Designing a minibinder against ThiS

A phenylalanine near the C terminus stands out in this site on ThiS, a sulfur carrier protein from Staphylococcaceae. It belongs to a nonpolar patch bordered by acidic and basic side chains, and facing it is a helical minibinder of 82 residues. All structures and binding effects here are model predictions, so experiments might tell a different story.

Target sequence: MQCTVNGELHYFETDITIATLLDHLDVDDNRIVVEHNGELIKKSVFKQQEVKNNDRLELLEFVGGG

Starting binder sequence: MSEREIERATEELREGVKPLREYVMEADEGDPNPSEDEDNERQIESATELARALVRAGRAPELVEEAVEAIAEARAKTRARQ

Predicted complex (target, then binder):
């Protein structure tokens, strides 16, 4: 399975959830917004929302604060 | 984005969240008519673009989180009707 995250290709052996993808990328989900195929995904479903082959994700991180 | 553009996007998103929340409440109480579904899709797309811009500007994080939840719930109600 391959997907695009912020415009870069990533490969995984199987289909995974958004939560697993974020963990693999070492991304903290506290200050992040996820777009999955152009849809904003609320944090409560990250553990259930599957990432499938050829999916597109944009990880948007708040950059404010120090 | 300029400070004025950020302020405008913030107000536009705040106003855009209200009809999304109303749509979800109406769907829970009864079926909205089909023309409201088409308006809801346009409102979802507009609010998504505004939220995306505000995240990139690092502004209004509480409003953005509220908007993400409203957008996701409204989209789920639209799909359940199909």
């Amino acid at each position: 399975m391959q997907c695009t995250v912020n415009g870069e290709l990533h490969y995984f052996e199987t289909d995974i959830t958004i939560a697993t993808l974020l963990d693999h990328l070492d991304v903290d989900d506290n200050r992040i917004v996820v777009e999955h195929n152009g849809e904003l995904i609320k944090k409560s479903v990250f553990k259930q929302q599957e990432v499938k082959n050829n999916d597109r994700l944009e990880l948007l991180e708040f950059v404010g604060g120090g | 984005m300029s400070e004025r553009e950020i302020e405008r996007a913030t107000e536009e998103l705040r106003e855009g969240v209200k009809p999304l929340r109303e749509y979800v409440m109406e769907a829970d109480e009864g079926d909205p008519n089909p023309s409201e579904d088409e308006d809801n899709e346009r409102q979802i797309e507009s609010a998504t673009e505004l939220a995306r811009a505000l995240v990139r500007a690092g502004r209004a994080p509480e409003l953005v989180e509220e908007a993400v939840e409203a957008i996701a719930e409204a989209r789920a109600k639209t799909r359940a009707r199909q």

The binder meets the target through helices 2 and 3. Its V55, P61 and V64 gather around that phenylalanine, F62, while its T48 and V68 rest against target L40. Salt bridges join binder R52, E65, E73 and R79 to target E35, K43, K42 and E39, respectively. Each trial mutates the running best and is compared with it.

What happens when helix 3 takes A to S at position 72 and E to D at position 73? The pair is expected to enhance affinity and becomes the running best. Position 72 still lies against target K42, and the shorter acid at 73 keeps its salt bridge to that lysine. A hydroxyl may suit these charged surroundings, but the unchanged contacts do not single out either mutation.

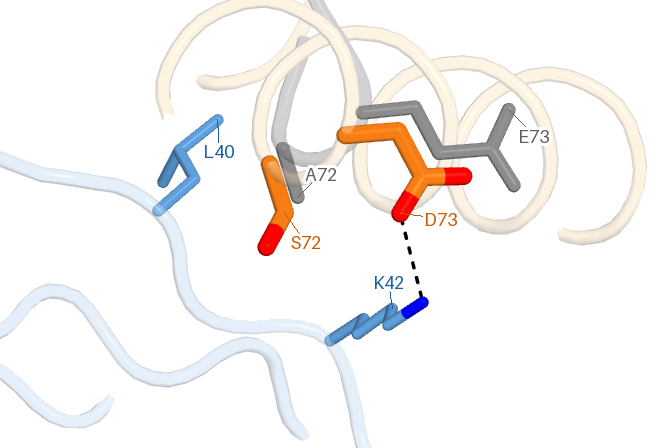
A to S at position 72 and E to D at position 73, with old side chains gray, new ones orange, and target L40 and K42 blue. These views use one predicted model apiece and draw its polar contacts as dashes; a bond that most other predictions lack is treated as absent in the text.

How does the binder respond to R to K at position 52 and G to Y at position 58? Predicted affinity is about the same, and neither mutation is kept. Lysine preserves the salt bridge to target E35, while the loop tyrosine leans on target V63, which glycine only grazed. The added contact brings no evident net benefit.

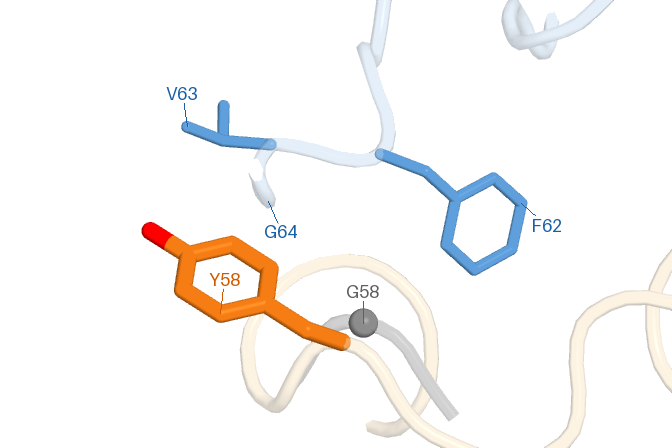
G to Y at position 58, beside target F62, V63 and G64.

What about R to N at position 52 alone? This is expected to reduce affinity, so R52 stays. The salt bridge from helix 2 to target E35 becomes a hydrogen bond. A short, neutral amide is probably a weaker partner for the carboxylate than a long, positive side chain.

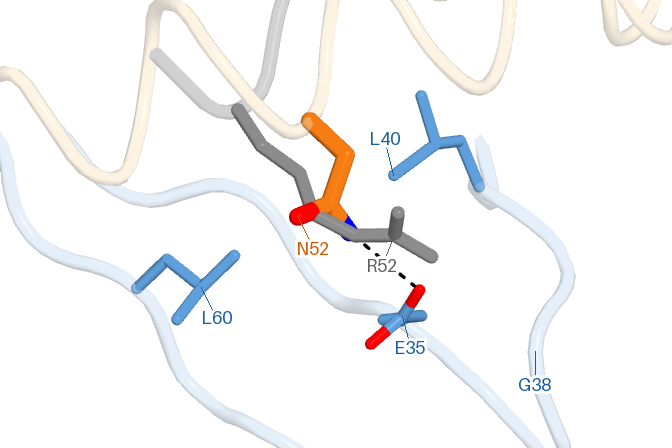
R to N at position 52, with target E35, G38, L40 and L60.

Where do R to A at position 56 and P to R at position 61 lead? Together they are expected to enhance affinity, and both are carried forward. Position 56 remains marginal to the interface. R61 keeps proline's contact with target F62 and adds a hydrogen bond to the backbone of target N30, while the bridge from binder E65 to target K43 reappears. These gains may outweigh placing a positive charge near target R31 and K43.

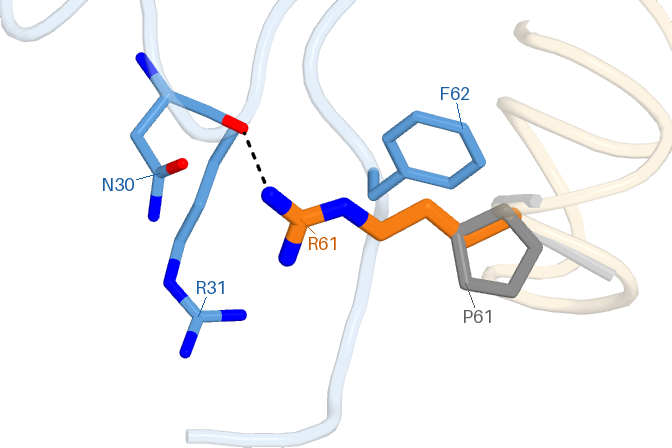
P to R at position 61, near target N30, R31 and F62.

What follows from R to L at position 59 and I to S at position 71? A large reduction in affinity is expected, and both are discarded. The original residues only brush target F62 and L40, respectively, yet the variant cannot be placed reliably on the target. Serine may weaken the nonpolar packing that supports helix 3, though the loop mutation could also be responsible.

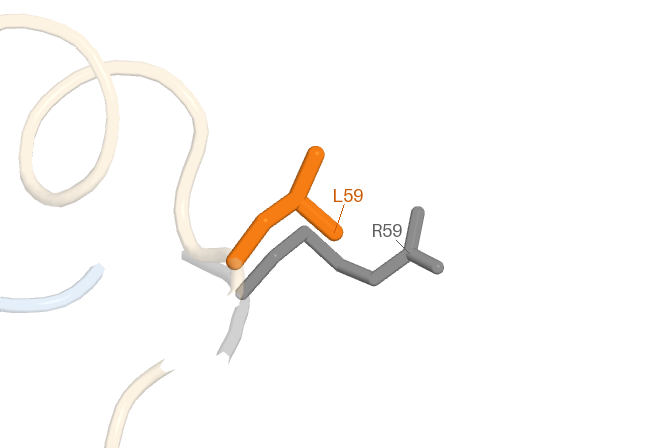
R to L at position 59, with no target residue close enough to draw.

What does E to G at position 22 do? It is expected to reduce affinity sharply and is dropped. Neither residue makes lasting contact with the target from this spot in helix 1, so contacts do not explain the result. Glycine makes a backbone more flexible and may destabilize the helix.

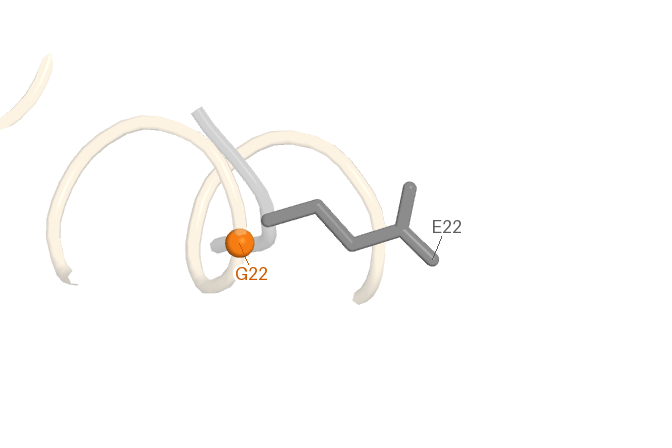
E to G at position 22, with no target residue within drawing range.

How does R to K at position 59 fare alongside V to A at position 68? Predicted affinity falls steeply, leaving the running best unchanged. Position 59 still just skims target F62. V68 reached target V33, L40 and K42, whereas alanine reaches only L40, and binder V55 loses target V33 and E61. Thinner packing at the center is a likely cause, despite a new contact between binder E69 and target K42.

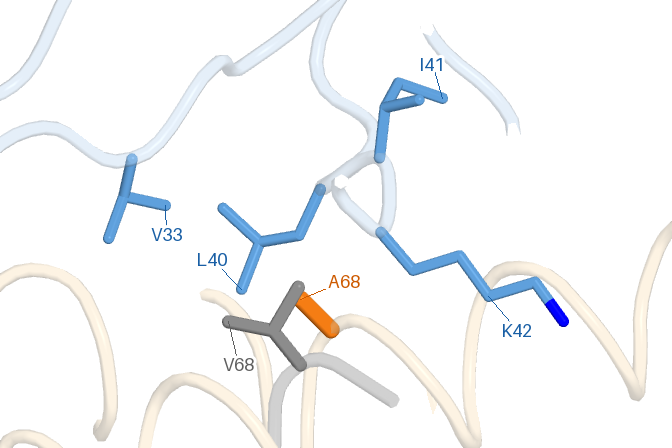
V to A at position 68, facing target V33, L40, I41 and K42.

What comes of V to A at position 55 and R to H at position 59? The combination is expected to reduce affinity and is set aside. V55 touched target V33, L60, E61 and F62, with a backbone hydrogen bond to V63; alanine retains only L60 and F62. Histidine stays as peripheral as arginine, so the smaller side chain at 55 is the more plausible explanation.

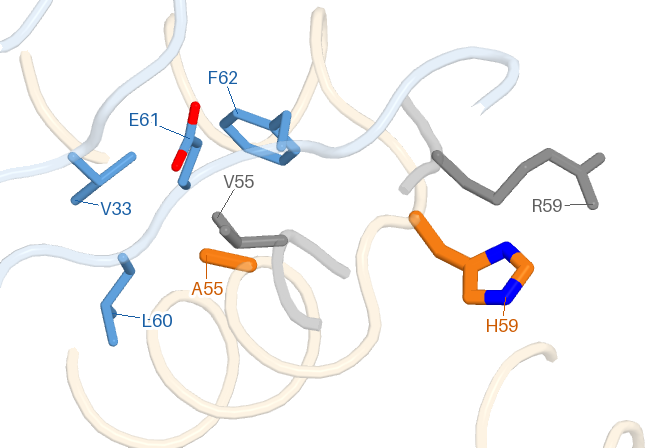
V to A at position 55 and R to H at position 59, with target V33, L60, E61 and F62.

And R to L at position 52? Reduced affinity is expected, so arginine is retained. Leucine settles against target L60 but gives up the salt bridge to E35, and binder V55 loses contact with target E61. Taken with the lysine and asparagine variants, this suggests that positive charge matters at 52.

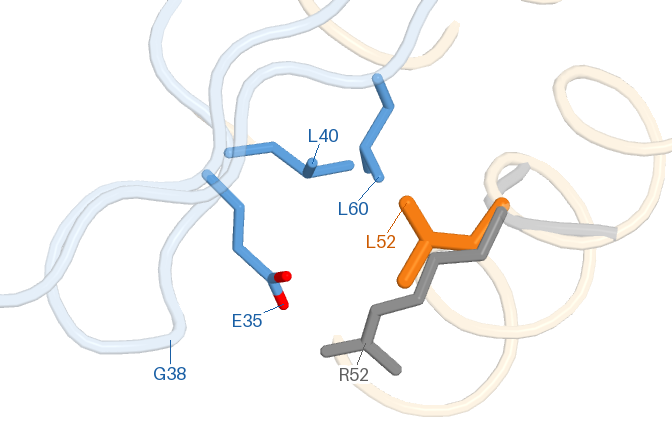
R to L at position 52, among target E35, G38, L40 and L60.

What if R to Q at position 52 comes with E to R at position 69? The expected result is a large reduction in affinity, and neither is adopted. No dependable bound arrangement emerges. Glutamine lacks the charge that paired with target E35, and arginine at 69 could repel target K42, which the glutamate lightly touched. Either or both may contribute.

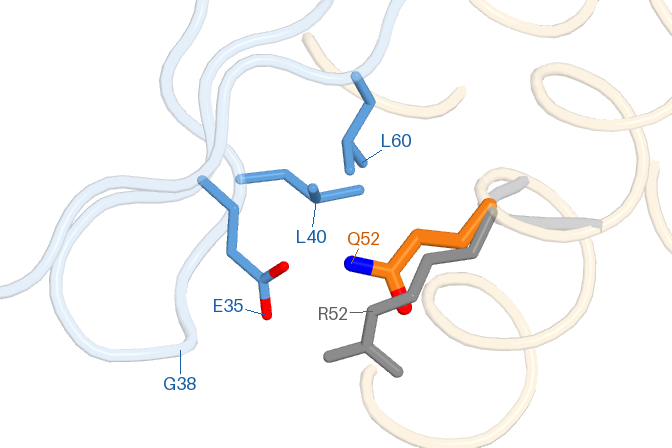
R to Q at position 52, overlaid on the earlier design's pose beside target E35, G38, L40 and L60.

How do G to Y at position 58 and R to M at position 61 work together? They are expected to reduce affinity greatly and are left behind. The binder's placement becomes uncertain, and a methionine side chain could not replace arginine's hydrogen bond to target N30. Y58 was tolerated earlier, which casts suspicion on M61, although the surrounding sequence was different then.

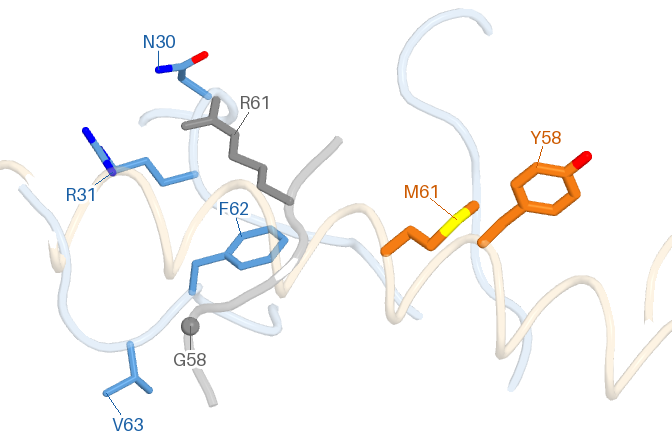
R to M at position 61 and G to Y at position 58, overlaid on the earlier pose with target N30, R31, F62 and V63.

What is the effect of D to A at position 73 and R to K at position 79? Affinity is expected to drop substantially, so D73 and R79 remain. They formed salt bridges to target K42 and E39, and the variant has no trustworthy docked structure. Alanine cannot make the first bridge, and lysine may reach the second less well, but the effects are not separated.

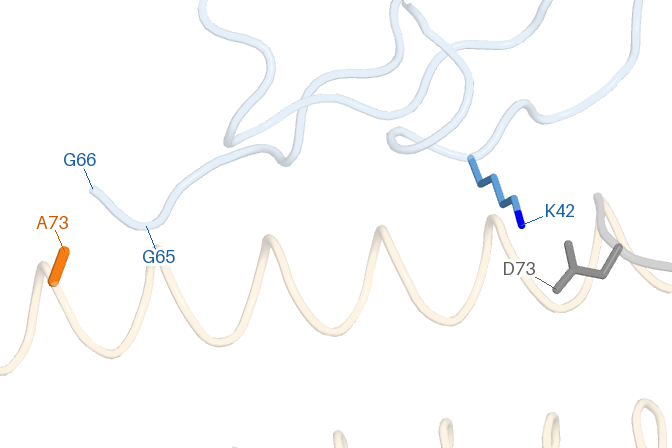
D to A at position 73, overlaid on the earlier pose near target K42, G65 and G66.

What happens with R to P at position 61 and S to A at position 72, both returns to starting residues? They are expected to reduce affinity, and the running best stands. Contacts with target F62 and K42 survive, but the hydrogen bond to target N30 disappears. That bond may be worth more than relief from nearby positive charges, though losing the serine could also matter.

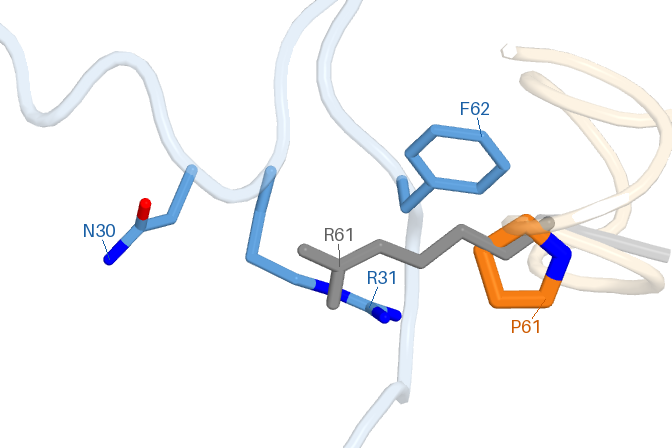
R to P at position 61, next to target N30, R31 and F62.

How does helix 2 take T to I at position 48 and A to W at position 57? This pair is expected to reduce affinity severely and is not kept. T48 lay against target L40 and A57 grazed target V63, but the variant's binding position is unresolved. The bulky tryptophan may crowd the end of the helix, or isoleucine may fit poorly.

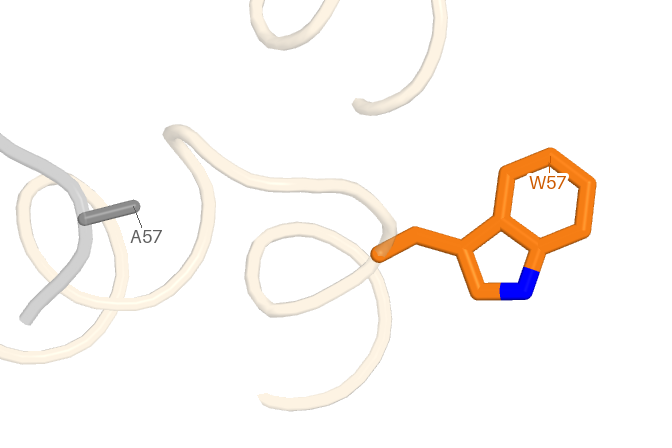
A to W at position 57, overlaid on the earlier pose with no target residue near enough to show.

What about A to V at position 51 with R to N at position 75? Enhanced affinity is expected, and this becomes the running best. Valine presses against target L40, which alanine hardly reached, while asparagine maintains contact with target E39. Binder E69, I71 and S72 gain contacts with target K42, L40 and I41, respectively. A snugger fit around L40 may explain the gain, though neither mutation is tested alone.

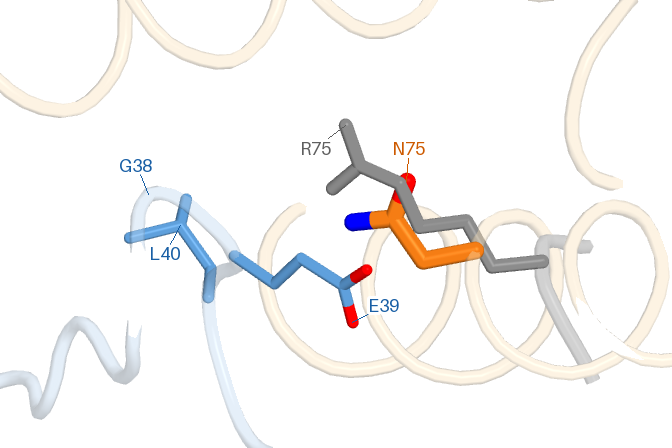
R to N at position 75, alongside target G38, E39 and L40.

Where do A to E at position 56 and N to R at position 75 leave the design? They are expected to reduce affinity, so A56 and N75 stay. Both positions keep their target neighbors, V63 and E39. Binder R52 gains packing against target E35, but S72 loses a hydrogen bond to the backbone of target K42. The longer arginine may nudge helix 3, although glutamate could share the blame.

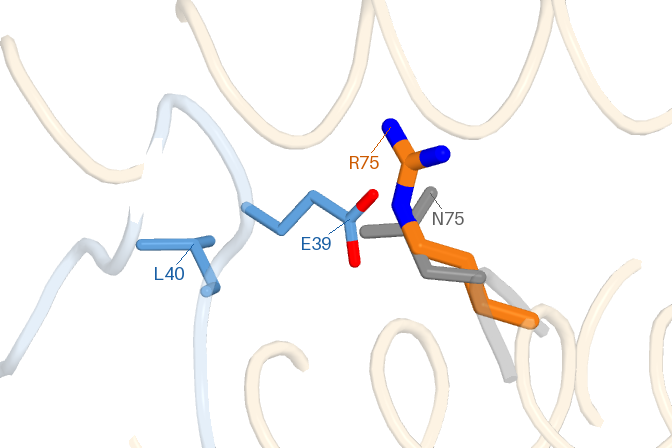
N to R at position 75, with target E39 and L40.

What results from V to Y at position 55 and S to R at position 72? A steep loss of affinity is predicted, and both are rejected. Valine fitted against the nonpolar patch and serine against target I41 and K42; their replacements yield no reliable complex. Both are much larger, so crowding is a reasonable guess.

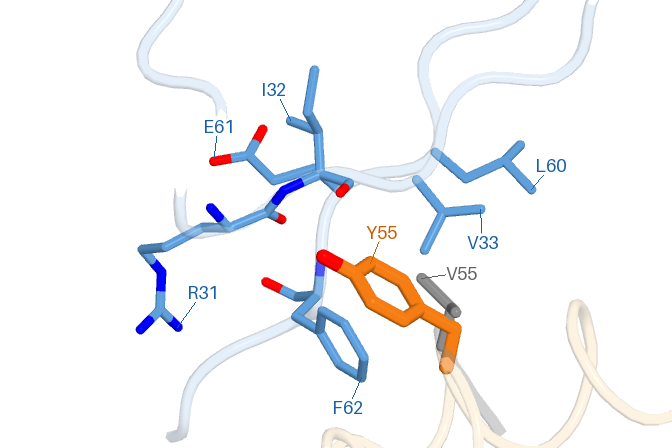
V to Y at position 55, overlaid on the earlier pose amid target residues including V33, L60, E61 and F62.

What does Q to R at position 43 of the binder bring? It is expected to enhance affinity and is kept. Neither side chain contacts the target consistently from this part of helix 2, and binder V55 loses its contact with target V33, so the contacts do not account for the gain. An effect on helix stability or overall charge is possible.

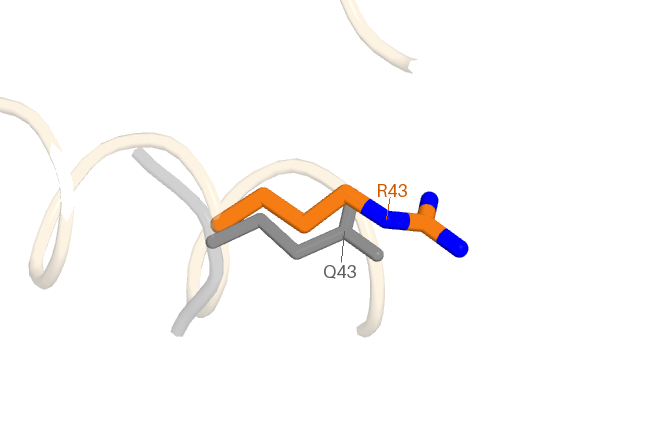
Q to R at position 43, with no target residue close enough to appear.

That variant is the best overall, with predicted affinity far above the start. It carries R43, V51, A56, R61, S72, D73 and N75.

Final binder sequence: MSEREIERATEELREGVKPLREYVMEADEGDPNPSEDEDNERRIESATELVRALVAAGRARELVEEAVEAISDANAKTRARQ

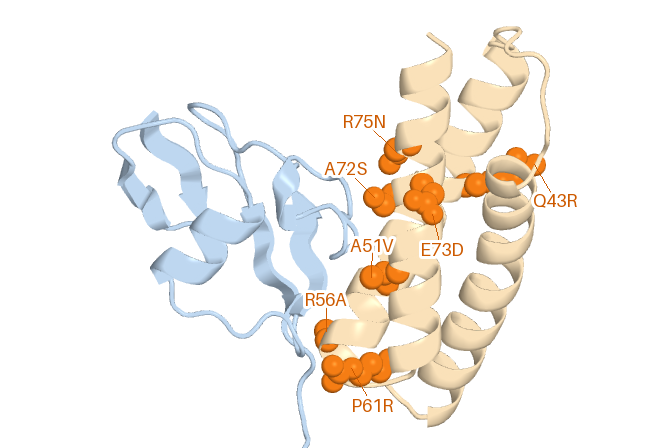
The final complex, with the target pale blue, the binder pale orange and side chains that differ from the start as orange spheres.

What, then, does this target want from a binder? The predictions favor a center of medium-sized, mostly nonpolar side chains: binder V55 and V64 against target F62, and binder T48, V51, V68 and I71 around target L40. At the rim they favor a positive residue at 52 for target E35, an acid at 73 for target K42, and N75 and R79 for target E39. Binder R61 and the small S72 add hydrogen bonds to the target backbone at N30 and K42.

The predictions argue against neutral residues at 52 and glycine at 22 in helix 1. With less certainty, because the mutations came in pairs, they also discourage shrinking the valines at 55 and 68, placing bulky residues at 55, 57 or 72, making 71 polar, and giving up the arginine at 61 or the acid at 73.